Substitutions in a minibinder against a Leptospira endonuclease domain protein

The target was a DDE family endonuclease domain protein from Leptospira, with the sequence: MISKEKVLKNLRMSQALLGVSHQEFKTLCVPFGLAYLSLKEEIKHNFTKGRKSILQDIEENLFFILFYLKTYPTYDVLGAVFKMDRTTACKLVKLLAEVLFLSLGSMNTLPANEISDLKKS

The starting minibinder had the 89-residue sequence: MMTLDEAYEEGLRRLRRVLEELREYFTKEDREEFMDAVREFYEALREAGPKVPEKTAVAFLRQFVDMLIYAVENGLNTEEDKARAAADN

Structure prediction before any mutation:
Amino acid sequence: MISKEKVLKNLRMSQALLGVSHQEFKTLCVPFGLAYLSLKEEIKHNFTKGRKSILQDIEENLFFILFYLKTYPTYDVLGAVFKMDRTTACKLVKLLAEVLFLSLGSMNTLPANEISDLKKS
Amino acid sequence: MMTLDEAYEEGLRRLRRVLEELREYFTKEDREEFMDAVREFYEALREAGPKVPEKTAVAFLRQFVDMLIYAVENGLNTEEDKARAAADN
């Protein structure tokens, strides 16, 4: 499985696979996390964590959606990479795209040229 | 038709060649990390087995390698990169 930490550690790799630097990723985590938590009512899970697991979930979900938007894999490929079935990957893309859109509306900071560099026909 | 294993070997050869040609801009660790990314992506596709048709897996692995090569080639020529690499190499 592709490691978030390895990708973010290397600027060229994070730009290639996510379209952002590590610093941009961390900057996005705050508004993304707030939007994520505000919209996650229907995906309520066991929140008896009281640990850093919630932050790690936010970072993994941001990594997931940025990877999808940059590389445009099929849902089967996306599921293979992130160890989930394609239906779960599809639902997660739809949810996290909405989360990202809301966070961008509050910040307007995601570089549009890096998003537009994703493959176009 | 190319197999997934063949696409992986092709991807490694292509990426290694580019990293060697641009050796003065990358530490040894940088080069290993790029090569590891290709391997990890390949392994994820291989482990998915029948969930991902081989033709689809090949197409995405090759695209993944293309994107990494583009990033390697277009992130070059900074003096900071050369200084890091010179200290390591």
């Amino acid at each position: 499985m592709i490691s978030k930490e390895k990708v973010l550690k290397n600027l060229r790799m994070s730009q290639a696979l996510l379209g952002v630097s590590h610093q941009e990723f961390k900057t996005l985590c705050v508004p993304f996390g707030l939007a994520y938590l505000s919209l996650k009512e229907e995906i309520k899970h066991n929140f008896t964590k009281g640990r850093k697991s919630i932050l790690q979930d936010i970072e993994e979900n941001l990594f997931f959606i940025l990877f999808y938007l940059k590389t445009y894999p099929t849902y089967d490929v996306l599921g293979a990479v992130f160890k989930m079935d394609r239906t779960t990957a599809c639902k997660l893309v739809k949810l996290l795209a909405e989360v990202l859109f809301l966070s961008l509306g509050s910040m307007n900071t995601l570089p549009a040229n890096e998003i537009s560099d994703l493959k176009k026909s | 038709m190319m197999t997934l294993d063949e696409a992986y070997e092709e991807g490694l050869r292509r990426l290694r060649r580019v990293l060697e040609e641009l050796r003065e801009y990358f530490t040894k660790e940088d080069r290993e990390e790029f090569m590891d990314a290709v391997r990890e992506f390949y392994e994820a596709l291989r482990e998915a087995g029948p969930k991902v048709p081989e033709k689809t897996a090949v197409a995405f692995l090759r695209q993944f390698v293309d994107m990494l090569i583009y990033a390697v080639e277009n992130g070059l020529n900074t003096e900071e990169d050369k200084a890091r690499a010179a200290a390591d190499n």

All structures and outcomes described here were computed, and none was confirmed by experiment.

The first mutant carried E33D in helix 2 of the binder, where the contacts of E33 were unknown because the starting design could not be placed reliably. Against that design, E33D won on predicted binding by a wide margin. D33 lay against target K6 and formed a salt bridge with K9. Since the charge was unchanged, the shorter side chain may simply have fitted better. This mutant became the incumbent, the design in which further substitutions were made.

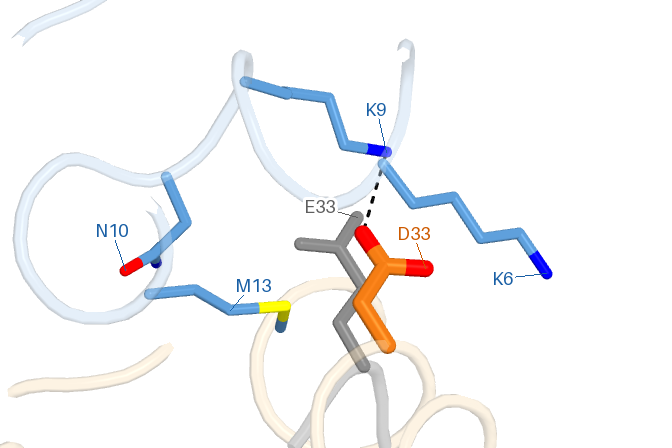
E33D is shown with the old side chain in gray, the new one in orange, and target K6, K9, N10 and M13 in blue. Here and below, any dashes link polar atoms that lie close in one sampled model; the text goes by what most predictions agree on, which may be fewer bonds.

E29P replaced a helix 2 glutamate that paired with target K9. In the model, the substitution seemed highly unfavorable to binding. No reliable arrangement of the complex remained, perhaps because proline removed the salt bridge, constrained the helical backbone, or both.

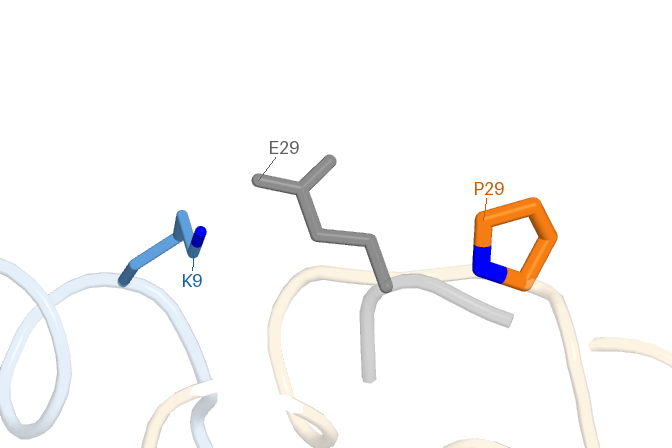
E29P is superposed on the earlier design's pose beside target K9.

F60L changed a helix 3 phenylalanine that rested on target P73, T74 and V77. The mutant was predicted to be a much weaker binder. L60 reached only V77, and new contacts from binder E40, F41 and A44 apparently could not make up for the missing ring.

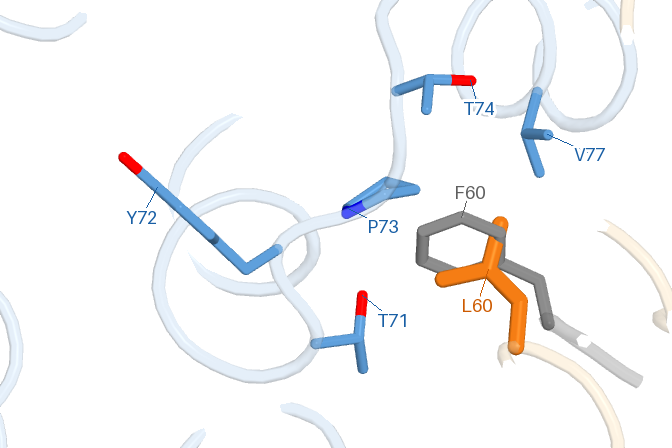
F60L is shown with target T71, Y72, P73, T74 and V77.

F41V shortened a helix 2 side chain that contacted target I2, V77 and V81. Upon this substitution, the complex was predicted to form more readily, and E33D/F41V became the incumbent. V41 only grazed target I2, but binder F60 exchanged its contact with target T74 for F67 and T71. Removing bulk may have let that ring settle more favorably.

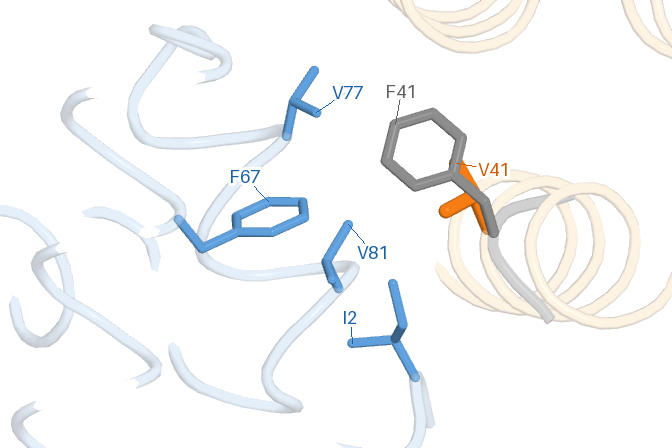
F41V is shown with target I2, F67, V77 and V81.

F60I replaced the ring that now lay across target F67, T71, P73 and V77. Against the incumbent, it lost heavily on predicted binding. The binder shifted, bringing I60 against target D76, V77 and A80, and despite some new contacts, binder E29 and D33 lost their salt bridges to target K9. A β-branched side chain probably could not occupy the ring's site.

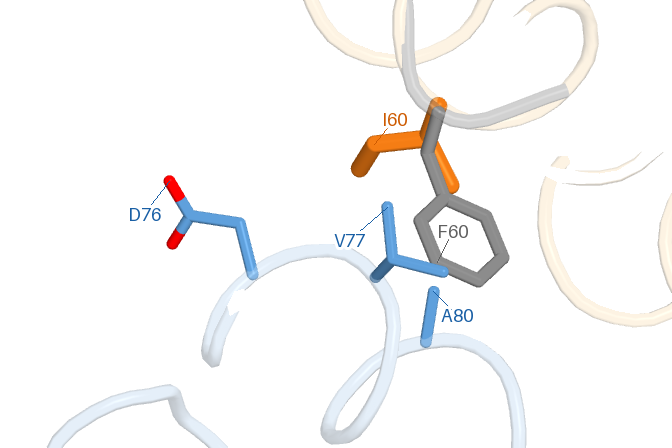
F60I is shown with target D76, V77 and A80, with the old binder superposed on the new pose.

D30E lengthened a helix 2 residue that only brushed target N10. The substitution seemed inconsequential for predicted binding and was not retained. E30 touched N10 just as lightly, consistent with a peripheral position, and a new salt bridge between binder E40 and target K6 brought no evident benefit.

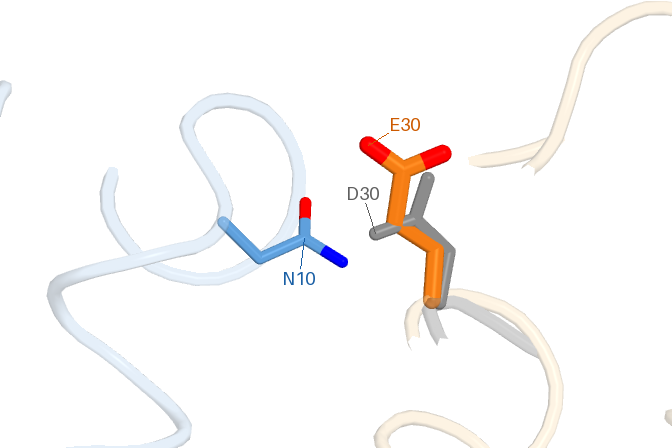
D30E is shown beside target N10.

F60M put a flexible hydrophobic chain in place of the ring contacting target F67, T71, P73 and V77. This mutant was computed to be a far weaker binder. M60 kept only P73 and V77, while binder D33, E47 and M67 lost contacts with target K6, K83 and K70, respectively. Hydrophobicity alone appeared insufficient here.

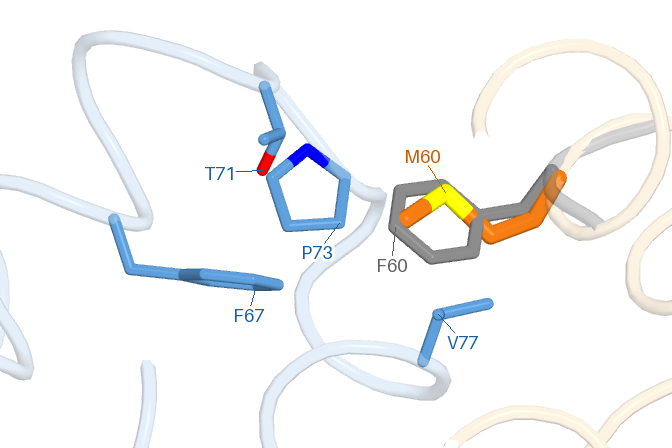
F60M is shown with target F67, T71, P73 and V77.

F64W enlarged a helix 3 ring that sat against target I2, L17 and F67. Upon F64W, the complex was expected to form less readily. W64 kept those partners and added target T71, and binder E40 and M67 also gained interactions. The contacts therefore did not explain the decline, although the larger indole may have fitted awkwardly.

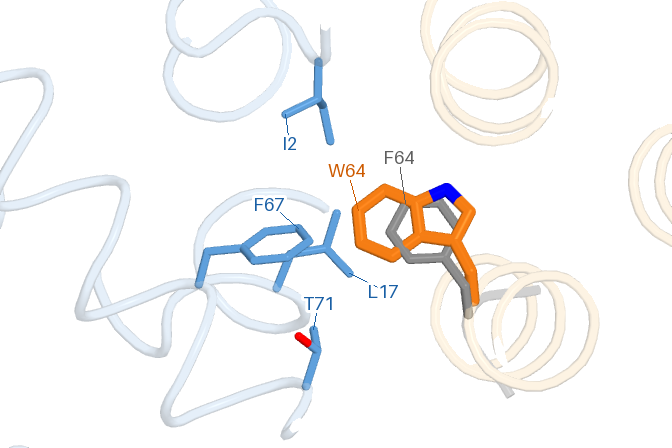
F64W is shown with target I2, L17, F67 and T71.

F34Y added a hydroxyl to a helix 2 ring lying on target N10, R12 and M13. It roughly tied with the incumbent on predicted binding and was set aside. Y34 stayed against N10 and M13 and hydrogen-bonded to N10, a gain perhaps offset by losing R12.

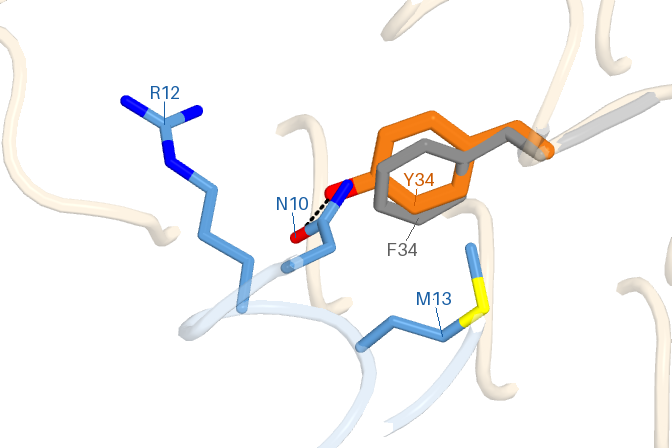
F34Y is shown with target N10, R12 and M13.

Y25D introduced a charge in helix 1, where the tyrosine had skimmed target R12. It seemed to matter little for modelled binding, and the incumbent stood. D25 formed a salt bridge with R12 while binder D81 lost its own, suggesting that one acidic partner had merely replaced another.

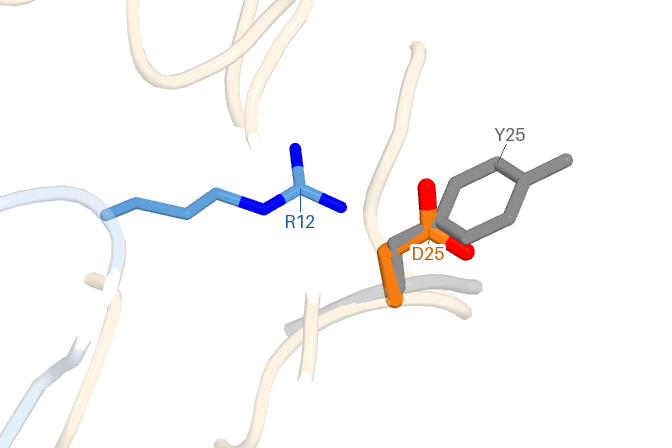
Y25D is shown beside target R12.

A44G removed a helix 2 methyl group in marginal contact with target A80 and V81. The mutant was predicted to be about as effective a binder and was not adopted. G44 still grazed A80, against which binder A48 now rested, so the methyl probably contributed little.

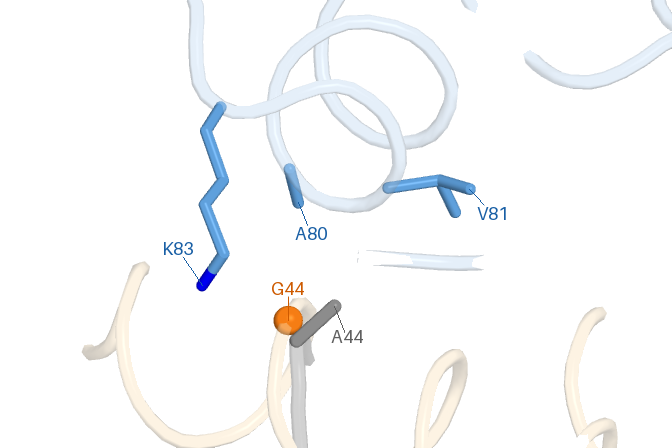
A44G is shown with target A80, V81 and K83.

F60N placed a small amide where the ring had covered target F67, T71, P73 and V77. With this substitution, the complex was predicted to form far less readily. N60 retained V77 and hydrogen-bonded to the target backbone at T74, but binder E29 and D33 no longer paired with target K9. Neither the hydrogen bond nor new contacts elsewhere appeared to replace the broad nonpolar surface.

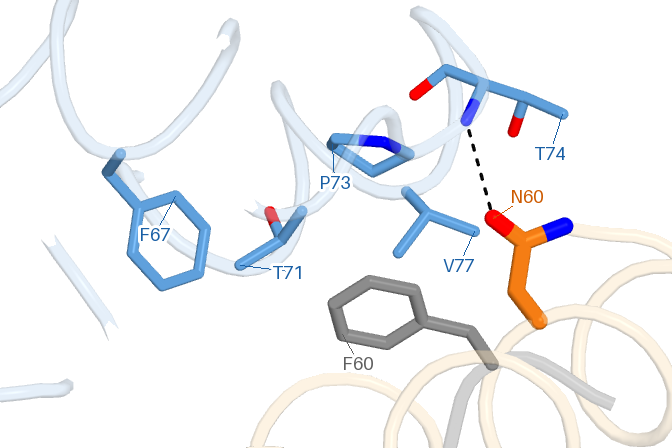
F60N is shown with target F67, T71, P73, T74 and V77.

D36S removed a helix 2 carboxylate that formed a salt bridge with target K6. It came out about level with the incumbent on computed binding and was not kept. S36 scarcely reached K6, but binder E40 paired with that lysine instead, which probably compensated.

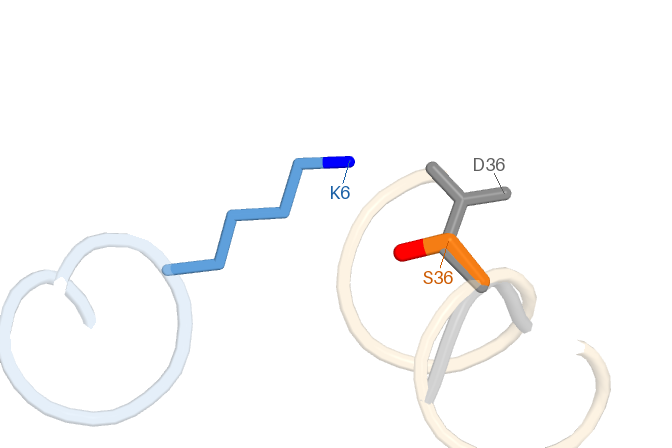
D36S is shown beside target K6.

F34H exchanged the phenyl group on target N10, R12 and M13 for a smaller, more polar ring. The substitution appeared neutral for predicted binding, and F34 stayed. Like tyrosine, H34 held N10 and M13 without R12, suggesting that contact with the arginine was dispensable at this position.

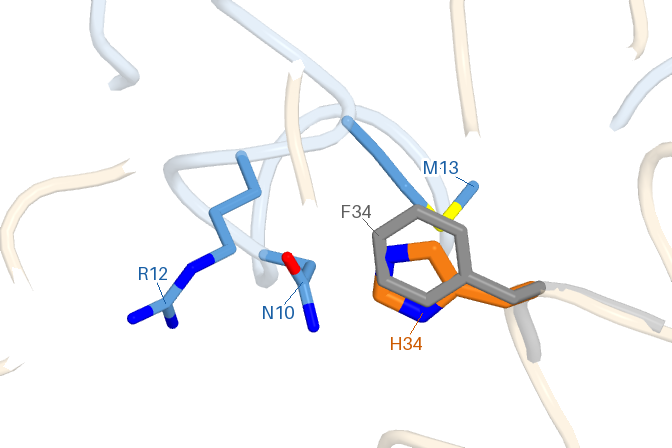
F34H is shown with target N10, R12 and M13.

N77L altered a binder loop residue that had no persistent contact with the target. The mutant was modelled as a comparably effective binder and was not taken forward. L77 made only glancing contact with target R12, presumably burying too little surface to matter.

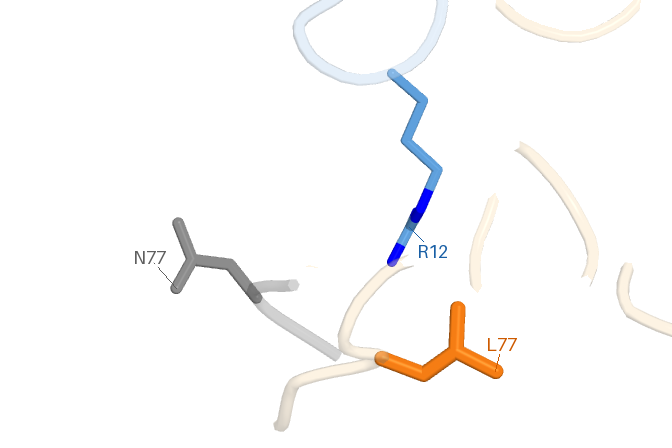
N77L is shown near target R12, with the old binder superposed on the new pose.

D33L replaced the aspartate that leaned on target K6 and paired with K9. Upon D33L, the complex was expected to form about as readily, and D33 was retained. L33 lay against both lysines, and binder E40 gained a salt bridge to K6. Aspartate and leucine are similar in length and branching, so shape may have mattered more than charge, although the new bridge could also have compensated.

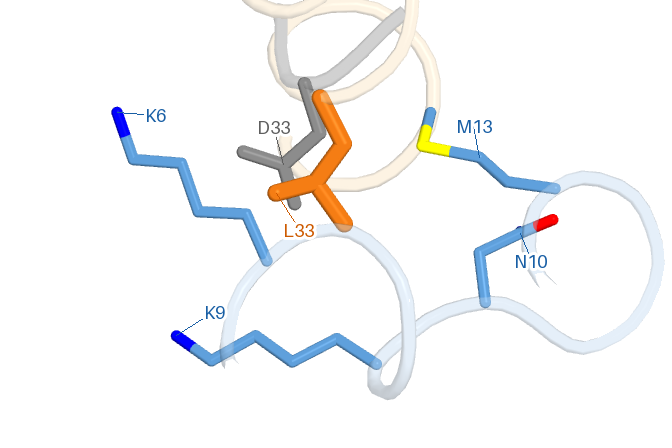
D33L is shown with target K6, K9, N10 and M13.

F60Q substituted a flexible polar chain for the ring spanning target F67, T71, P73 and V77. It fell far behind the incumbent on predicted binding. Q60 kept only V77, although binder A44 moved into fuller contact with target V81. The result again suggested a need for a broad aromatic face.

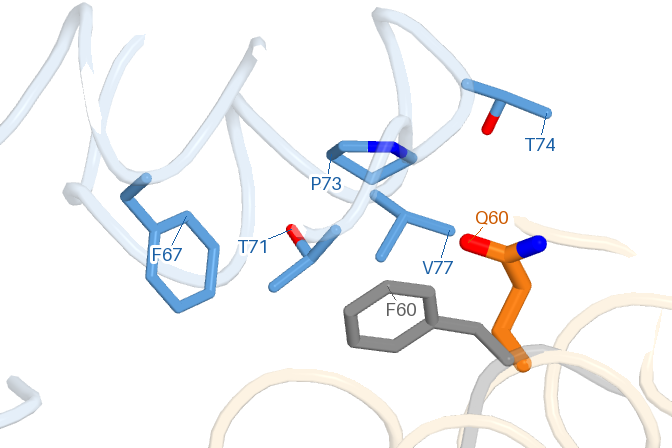
F60Q is shown with target F67, T71, P73, T74 and V77.

F26L changed a binder loop phenylalanine that rested against target R12. It seemed to have little consequence for predicted binding and was not adopted. L26 preserved the contact, implying that an aliphatic side chain could serve as well as a ring there.

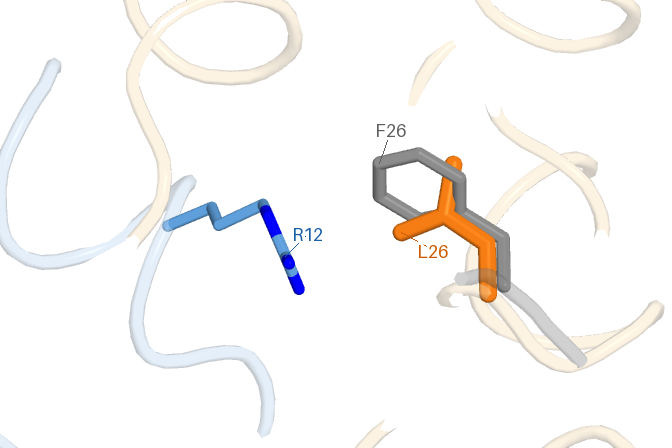
F26L is shown beside target R12.

The best design overall was E33D/F41V, which ranked far above the start and had a confidently predicted interface. Its sequence was: MMTLDEAYEEGLRRLRRVLEELREYFTKEDREDFMDAVREVYEALREAGPKVPEKTAVAFLRQFVDMLIYAVENGLNTEEDKARAAADN

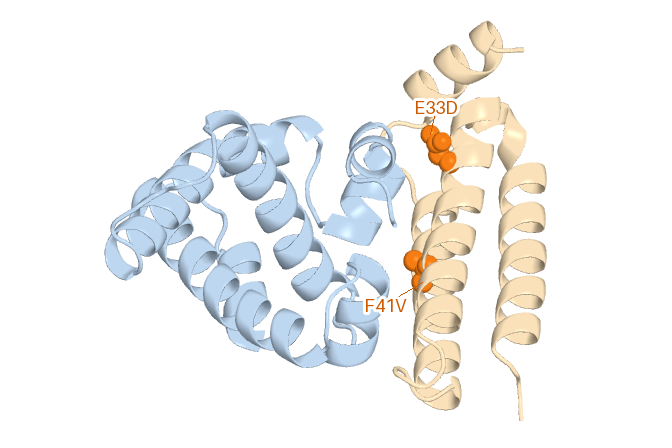
The whole final complex is shown with the target in pale blue, the binder in pale orange, and the side chains from E33D/F41V as orange spheres.

Taken together, the predictions favored a hydrophobic center on binder helix 3. Its clearest requirement was phenylalanine at position 60, against target F67, T71, P73 and V77, since every replacement tried, whether nonpolar or polar, was far worse. At binder position 64, facing target I2, L17 and F67, phenylalanine was preferred to tryptophan. On helix 2, compact side chains were favored, with valine over phenylalanine at position 41 and aspartate or leucine over glutamate at position 33. Binder L45, V52, T56, Q63, M67 and L68 also lined the modelled interface but were not varied.

Around this center, the favored design set acidic residues against basic ones, with binder E29 and D33 at target K9, binder D36 at target K6, binder E47 at target K83, and binder D81 at target R12. Several of these pairs appeared replaceable when another formed, and binder position 34 accepted each ring tried against target N10 and M13, while the peripheral substitutions offered no advantage. The predictions argued chiefly against removing the ring at binder position 60, adding bulk at 41 or 64, and placing proline at 29.